# Mutating a minibinder against troponin C

The target was troponin C from Lophotrochozoa.

Target sequence: MPVVISEKQFNDAHQAFKLHDKKDEGAVSNKELTNLFKSLALHVSDDKLQQWVDEMDEDATGVIRWEKFKILFERKVQEDEDERELRSAFRVLDKNNQGVIDVEDLRWILKSLGDDLNDDEIQDMINETDTDGSGTVDYEEFSALMLG

Starting binder sequence: SRYEERMLEKVLESVEEYEDFVERYGLGSGYNRRRARRMLRRAEIYFIKLKIVFPDFENEELEKFFRER

A model of the two together, with the target as the first chain:
Amino acid sequence: MPVVISEKQFNDAHQAFKLHDKKDEGAVSNKELTNLFKSLALHVSDDKLQQWVDEMDEDATGVIRWEKFKILFERKVQEDEDERELRSAFRVLDKNNQGVIDVEDLRWILKSLGDDLNDDEIQDMINETDTDGSGTVDYEEFSALMLG
Amino acid sequence: SRYEERMLEKVLESVEEYEDFVERYGLGSGYNRRRARRMLRRAEIYFIKLKIVFPDFENEELEKFFRER
């Protein structure tokens, strides 16, 4: 289910956009985008921001208008919400706050949720998760397994 | 969230593949039964992943589908 962005959140984003619209032209310089996102307490990596600029400013005008920024804002809010749920599931499974899930704990959960799965079926999933044979699953491995 | 929709879509696609296989080939041969079981359990694994990430997710039709098979 897509995240529902409130009218207040959109108004706050639009006001921040206006404050960064230095020339009052309805456009924000690509150079200001990092500061614009920061003013909304949203952190976008340099690599991702460059990718988004390349996508939205196809003609290399150097600016982003509100309608394009609105799309990026919605996308970032959705990405943060999606990551929050996945990280929450990871934290529940990371019993000792070690930053990893014990493979045997993952096996137990798979058996309890899928009691009609046989040991080979469960082992195949475990093998996909623990590709280095460490006996633990970090967040990136967990994310890839759950989403793949 | 988009992850919930994406994960649910994987479950439904896998279930459809299983149902299409059974409709087209039937379960009369041991080969078909073994292949159908693999398809069914793969679909169930996608459903389990969805429930791990979204523990409050509820879908009575899917629960019944896997319970009966």
């Amino acid at each position: 289910m897509p995240v529902v962005i409130s009218e207040k959140q959109f108004n706050d984003a639009h006001q921040a956009f206006k404050l960064h619209d230095k020339k009052d032209e309805g456009a924000v310089s690509n150079k200001e985008l990092t500061n614009l996102f920061k003013s909304l307490a949203l952190h976008v990596s340099d690599d991702k921001l460059q990718q988004w600029v390349d996508e939205m400013d196809e003609d290399a005008t150097g600016v982003i208008r509100w309608e394009k920024f609105k799309i990026l804002f919605e996308r970032k809010v959705q990405e943060d919400e999606d990551e929050r749920e996945l990280r929450s599931a990871f934290r529940v499974l990371d019993k000792n706050n070690q930053g990893v899930i014990d493979v045997e704990d993952l096996r137990w959960i798979l058996k309890s949720l899928g009691d009609d799965l046989n040991d080979d079926e469960i082992q195949d999933m475990i093998n996909e998760t623990d590709t280095d044979g460490s006996g633990t699953v970090d967040y990136e491995e967990f994310s890839a397994l759950m989403l793949g | 969230s988009r992850y919930e929709e994406r994960m649910l879509e994987k479950v439904l696609e896998s279930v459809e593949e299983y149902e299409d296989f059974v409709e087209r080939y039937g379960l009369g041969s041991g080969y078909n039964r073994r292949r159908a079981r693999r398809m069914l359990r793969r679909a169930e694994i996608y459903f389990i992943k969805l429930k791990i990430v979204f523990p409050d997710f509820e879908n009575e039709e899917l629960e019944k589908f896997f319970r009966e098979r």

All structures and effects on binding described here were computed rather than measured.

## Trial 1: position 2

The mutation p.Arg2Gly was predicted to boost binding. In the binder's first helix, Arg2 had rested against target Gln78 and made a backbone hydrogen bond to Asp82, whereas glycine only grazed target Glu81. Binder Arg6 now reached target Gln78 and formed a salt bridge with Asp82, and binder Tyr3 gained contact with target Glu85. These gains may have outweighed the contacts lost by binder Ser1 and Met7. The variant became the best design so far.

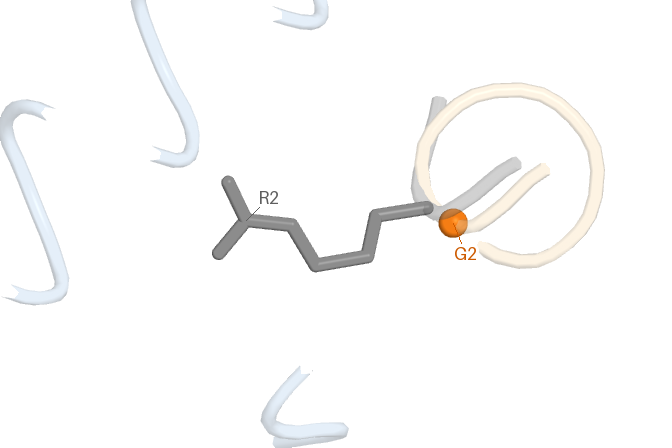
Binder p.Arg2Gly, with the old residue gray and the new one orange; target residues, blue in these close-ups, are too distant to appear here. These views use one predicted model apiece and draw its polar contacts as dashes; the description keeps to bonds found in a majority of the models.

## Trial 2: positions 7, 49 and 54

Together, p.Met7Ala, p.Lys49Met and p.Phe54Tyr were strongly disfavored by the calculation and were discarded. No reliable complex emerged. Binder Met7 had scarcely reached target Met146, and Phe54 had lain against target Glu85. Lys49, in the binder's second helix, had packed against target Leu145 and Met146 and hydrogen-bonded to the Leu145 backbone. Methionine cannot donate that bond, a possible but unisolated cause.

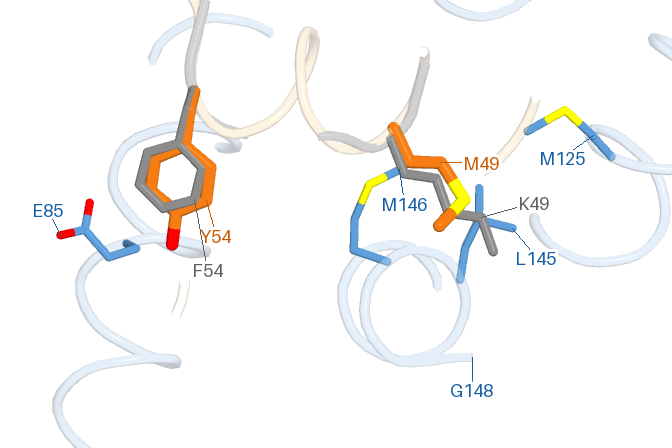
Binder p.Lys49Met and p.Phe54Tyr, overlaid on the earlier pose near target Glu85, Leu145 and Met146.

## Trial 3: positions 3, 49 and 54

Combining p.Tyr3Asp, p.Lys49Arg and p.Phe54Pro gave a large predicted loss, so none was kept. The binder could not be placed with confidence. Its Tyr3 had covered target Asp82, Glu85, Leu86 and Leu147, where aspartate would face two like charges. Arginine preserved the charge at binder position 49 but changed its shape, and proline constrained the loop at 54. Any of these could have contributed.

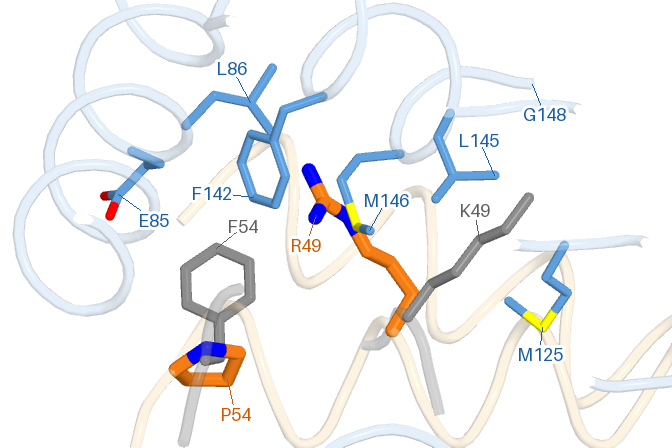
Binder p.Lys49Arg and p.Phe54Pro, overlaid on the earlier pose near target Glu85, Leu145 and Met146.

## Trial 4: position 54

On its own, p.Phe54Tyr was predicted to be neutral and was not adopted. Both rings lay against target Glu85, suggesting that this binder loop had room for a hydroxyl but little use for it, although binder Tyr3 and Val53 shifted some contacts. The result pointed to the other two mutations as the likelier problem in trial 2.

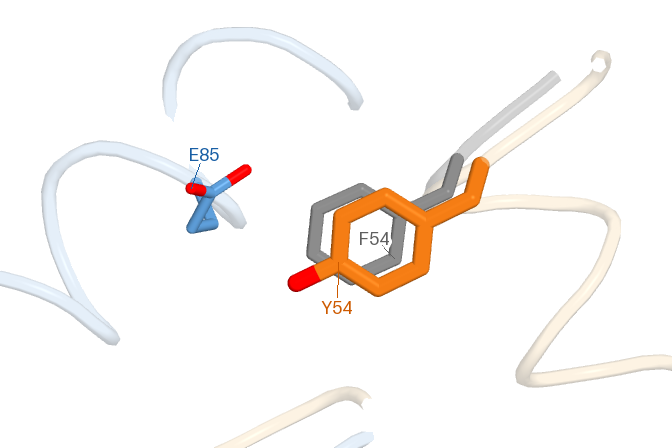
Binder p.Phe54Tyr beside target Glu85.

## Trial 5: positions 37, 45 and 49

The set p.Arg37Ser, p.Ile45Asn and p.Lys49Tyr was expected to reduce affinity sharply and was dropped. It yielded no dependable pose. Along the binder's second helix, serine removed the charge that had paired with target Glu121, asparagine put a polar group where isoleucine had met target Met125, and a bulky ring replaced the lysine bonded to target Leu145. Their individual costs could not be separated.

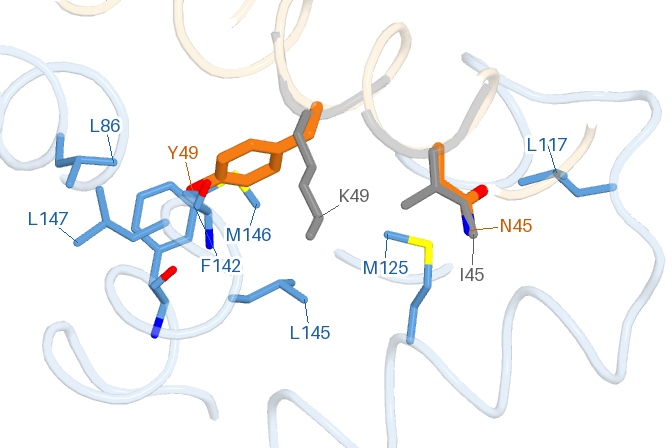
Binder p.Ile45Asn and p.Lys49Tyr, overlaid on the earlier pose near target Leu117, Met125, Leu145 and Met146.

## Trial 6: positions 6, 51 and 53

The mutations p.Arg6Asn, p.Lys51Phe and p.Val53Trp were jointly predicted to be highly deleterious and were left behind. The arrangement of the complex became uncertain. Asparagine could not reproduce the salt bridge from binder Arg6 to target Asp82. The two large rings might also have crowded the interface, where binder Lys51 had touched target Leu113 and Val53 had nestled against target Glu85, Leu86 and Met146.

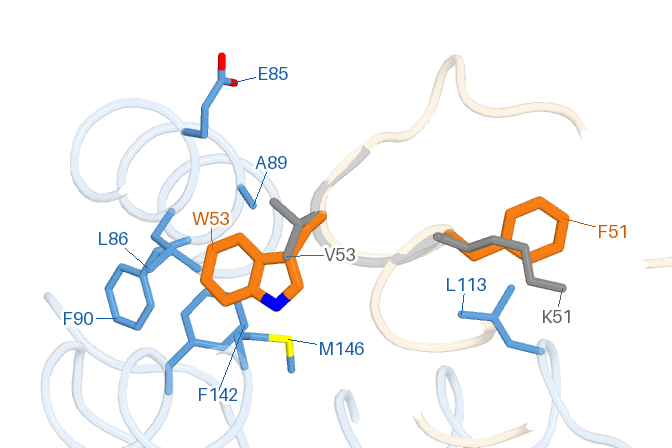
Binder p.Lys51Phe and p.Val53Trp, overlaid on the earlier pose near target Glu85, Leu86, Leu113 and Met146.

## Trial 7: position 6

The single mutation p.Arg6Met was predicted to diminish binding greatly, and arginine stayed. No credible pose remained. Binder Arg6 had lain along target Gln78 while pairing with Asp82. Methionine offered a long, flexible side chain without the charge, which suggested that packing alone was insufficient here.

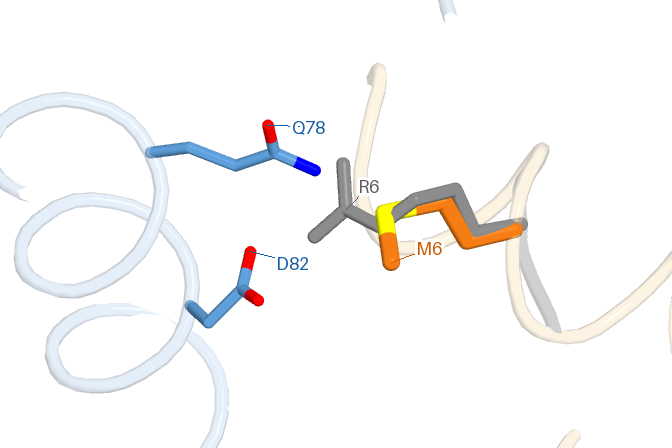
Binder p.Arg6Met, overlaid on the earlier pose near target Gln78 and Asp82.

## Trial 8: positions 6, 7 and 48

A large predicted loss followed from p.Arg6Asn, p.Met7Ile and p.Ile48Val, which were not retained. The variant had no trustworthy placement. Binder Met7 had been peripheral, but Ile48 had fitted against target Leu113, Gly114 and Leu117, and valine would fill less of that space. Since the salt bridge from binder Arg6 was also removed, the effect of valine remained unknown.

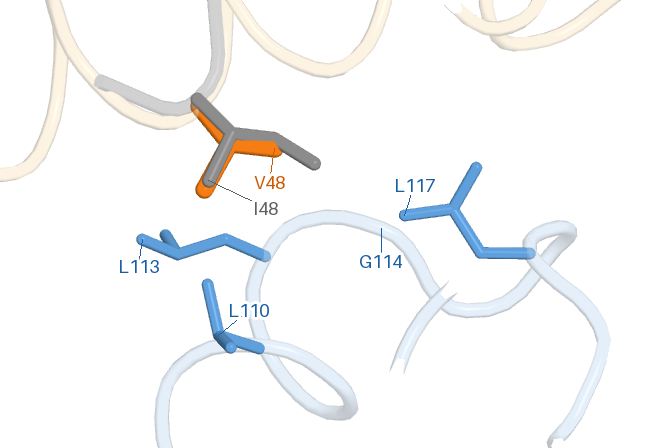
Binder p.Ile48Val, overlaid on the earlier pose near target Leu110, Leu113, Gly114 and Leu117.

## Trial 9: positions 3, 6 and 41

The calculation heavily disfavored p.Tyr3Asn, p.Arg6Leu and p.Arg41Asn together, and they were set aside. The binding geometry was unresolved. Binder Arg41 had paired with target Asp116 and leaned on Leu117 and Glu121. Removing it along with binder Arg6 took two positive charges away from an acidic surface, while position 3 lost its ring. The losses may have compounded.

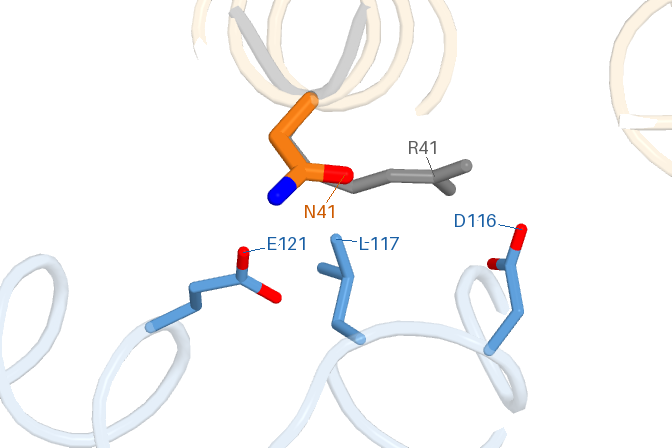
Binder p.Arg41Asn, overlaid on the earlier pose near target Asp116, Leu117 and Glu121.

## Trial 10: position 52

The mutation p.Ile52Gln was expected to reduce affinity severely and was not kept. The binder no longer had a well-defined position. Its Ile52, in the second helix, had sat among target Ile109, Leu113, Phe142 and Met146. A polar amide would probably give up water on entering this hydrophobic pocket and find few hydrogen-bond partners in return.

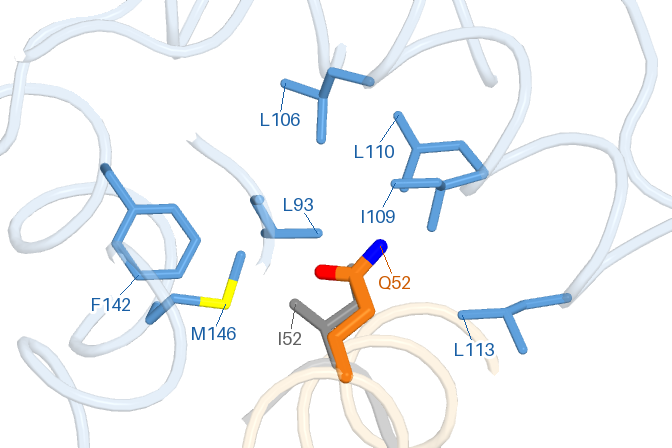
Binder p.Ile52Gln, overlaid on the earlier pose near target Ile109, Leu113, Phe142 and Met146.

## Trial 11: positions 1, 6 and 48

Applied together, p.Ser1Ala, p.Arg6Asn and p.Ile48Met were predicted to diminish binding substantially and were abandoned. No convincing complex was obtained. Binder Ser1 had only brushed target Glu81 and Glu85, and methionine kept position 48 hydrophobic beside target Leu113. Given trial 7, losing binder Arg6 could have been enough to explain the result.

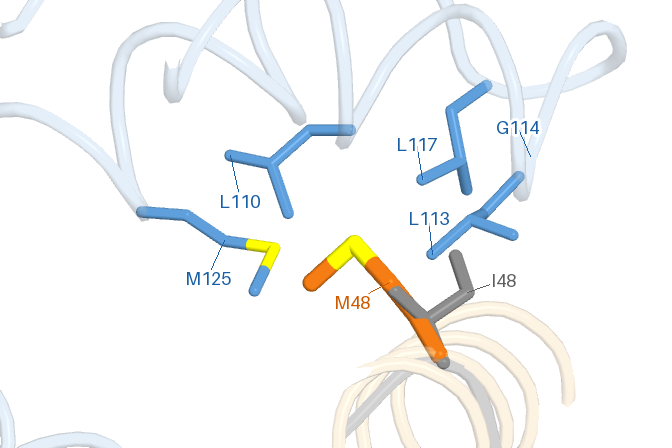
Binder p.Ile48Met, overlaid on the earlier pose near target Leu113, Gly114 and Leu117.

## Trial 12: position 44

The mutation p.Glu44His was predicted to be deleterious, so glutamate remained. Binder Glu44, in the second helix, had been close to the like charge of target Asp116. Histidine removed that apposition, packed against target Leu117 and Glu121, and hydrogen-bonded to Glu121. Binder Arg41 gained a salt bridge with target Asp124 but lost contact with Leu117. These mostly attractive changes did not explain the outcome.

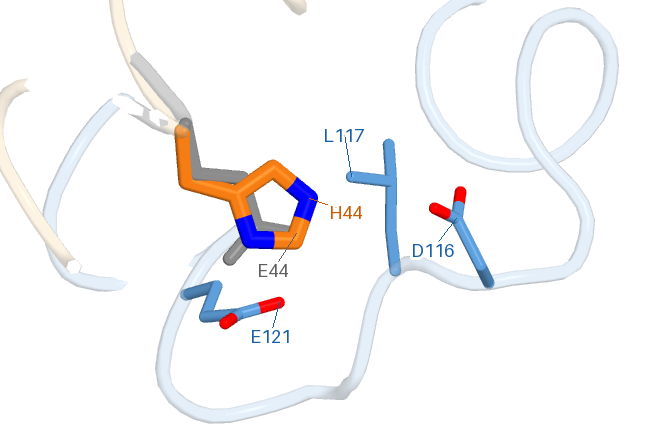
Binder p.Glu44His near target Asp116, Leu117 and Glu121, with the old binder overlaid on the new pose.

## Trial 13: position 6

With p.Arg6Thr came a large predicted loss, and the best design so far was unchanged. The pose was again unreliable. Threonine is polar, but short and uncharged, so it could not replace the binder's salt bridge to target Asp82. Taken with methionine, it suggested a need for both reach and positive charge.

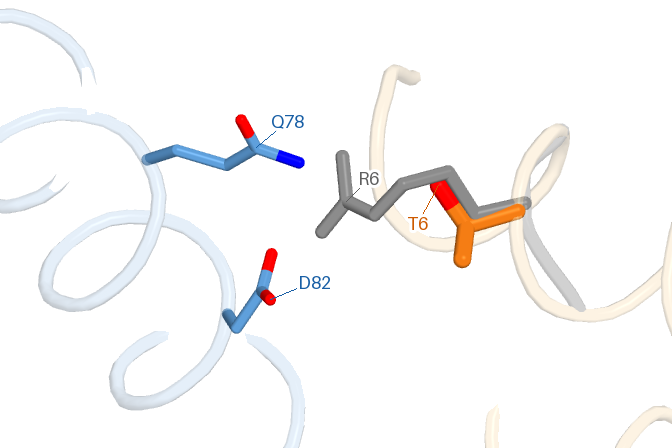
Binder p.Arg6Thr, overlaid on the earlier pose near target Gln78 and Asp82.

## Trial 14: positions 48, 49 and 66

The combination of p.Ile48Leu, p.Lys49Val and p.Phe66Glu was strongly disfavored by the calculation and went no further. It produced no clear binding mode. Leucine reshaped the binder side chain facing target Leu113, and valine could not supply lysine's hydrogen bond to target Leu145. Phe66, in the binder's third helix, had only skimmed target Asp116, which glutamate might repel. No single cause was established.

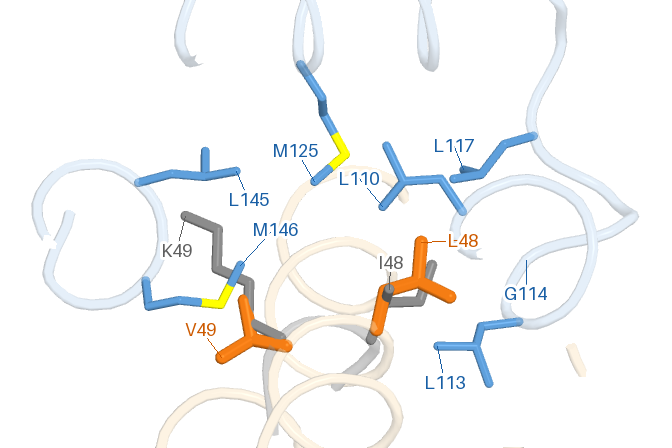
Binder p.Ile48Leu and p.Lys49Val, overlaid on the earlier pose near target Leu113, Leu117, Leu145 and Met146.

## Trial 15: positions 2, 3 and 4

Together, p.Gly2Arg, p.Tyr3Leu and p.Glu4Met were expected to enhance affinity greatly, and this variant became the best design so far. The restored binder Arg2 packed against target Val4 and Gln78. Binder Leu3 kept tyrosine's contacts with target Asp82, Glu85 and Leu86 but not Leu147, and binder Ser1 gained a hydrogen bond to target Glu85. Neither residue at binder position 4 had a lasting target contact.

The start of the first helix may have seated better as a whole, but no one mutation could be credited. Since removing Arg2 had been favored in trial 1, its value may have depended on its neighbors.

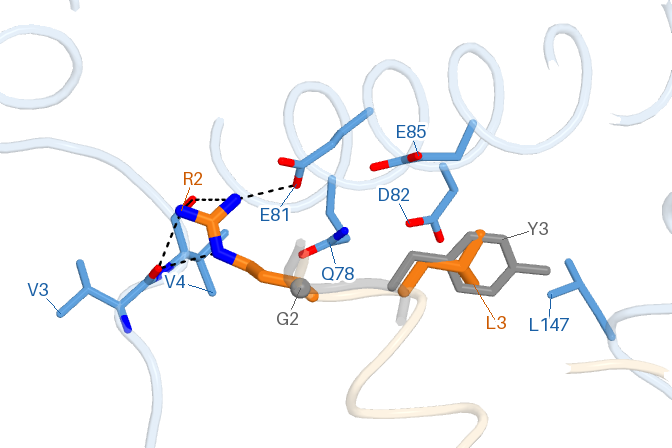
Binder p.Gly2Arg and p.Tyr3Leu near target Val4, Gln78, Asp82 and Glu85.

## Trial 16: position 2

The calculation was essentially indifferent to p.Arg2Lys, and arginine was retained. Lysine at this binder position rested against the same target residues, Val4 and Gln78. Either long, basic side chain apparently served, with no special need for arginine's guanidinium group.

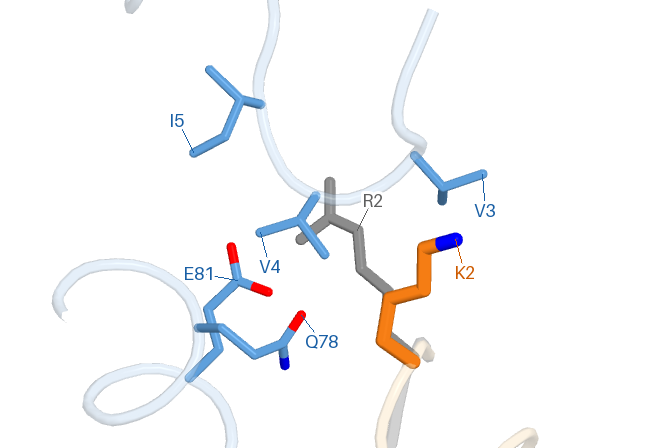
Binder p.Arg2Lys near target Val4 and Gln78.

## Trial 17: position 52

In the updated design, p.Ile52Gln was predicted to be highly deleterious and was discarded. As in trial 10, the binder could not be reliably positioned. The changes to its first helix evidently did not compensate for putting a polar group among target Ile109, Leu113, Phe142 and Met146.

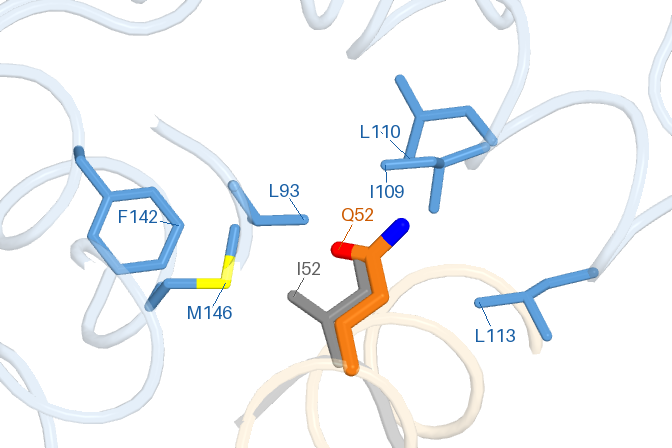
Binder p.Ile52Gln, overlaid on the earlier pose beside target Ile109, Leu113, Phe142 and Met146.

## Trial 18: position 10

The mutation p.Lys10Phe was predicted to be neutral and was not carried forward. Neither lysine nor phenylalanine at this site in the binder's first helix held a persistent contact with the target, which probably explained why so large a chemical change mattered so little.

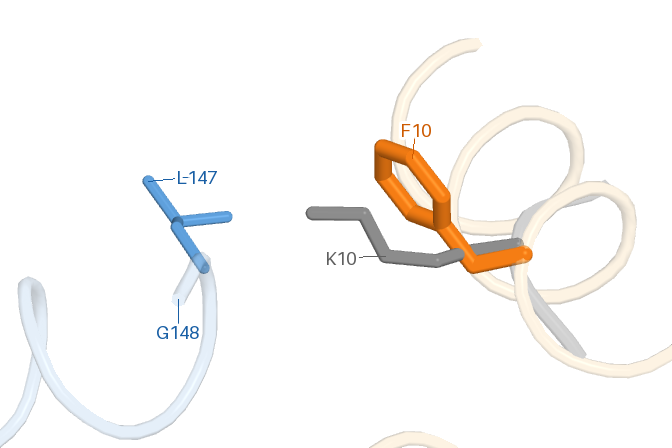
Binder p.Lys10Phe with target Leu147 and Gly148.

## What the predictions favor

The best design overall came from trial 15, with a confidently modelled interface and a large predicted gain over the start. Because Arg2 had been restored, it differed only by p.Tyr3Leu and p.Glu4Met.

Final binder sequence: SRLMERMLEKVLESVEEYEDFVERYGLGSGYNRRRARRMLRRAEIYFIKLKIVFPDFENEELEKFFRER

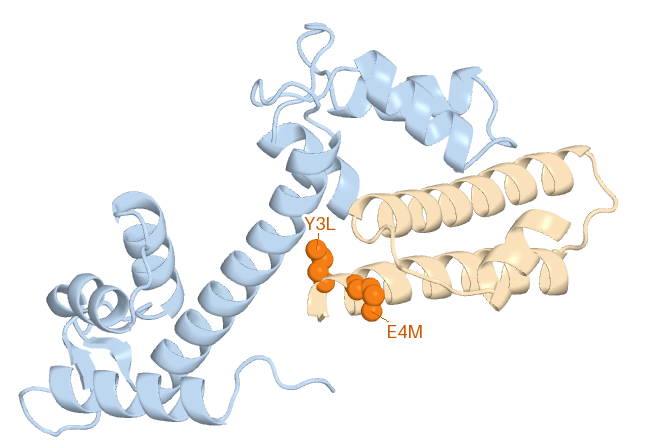
The whole final complex, with the target pale blue, the binder pale orange and side chains differing from the start shown as orange spheres.

The predictions favor a hydrophobic helix face flanked by basic residues. Single mutations gave the clearest support to two binder positions: Ile52, in the target pocket of Ile109, Leu113, Phe142 and Met146, and Arg6, whose long, positive side chain paired with target Asp82.

Around these, the best model used hydrophobic binder residues at 45, 48 and 53 to cover target Leu86, Leu113, Leu117, Met125 and Met146. Binder Arg37 and Arg41 paired with target Glu121 and Asp116, respectively, and binder Lys49 bonded to the backbone of target Leu145 and Gly148. These positions were changed only in combinations, so the case for keeping each is less certain.

The calculations also favor binder Arg2, Leu3 and Met4 as a group, and tolerate lysine at 2, phenylalanine at 10 and, in the earlier design, tyrosine at 54. They argue against histidine at 44 despite its added contacts, and most firmly against an uncharged residue at 6 or a polar one at 52.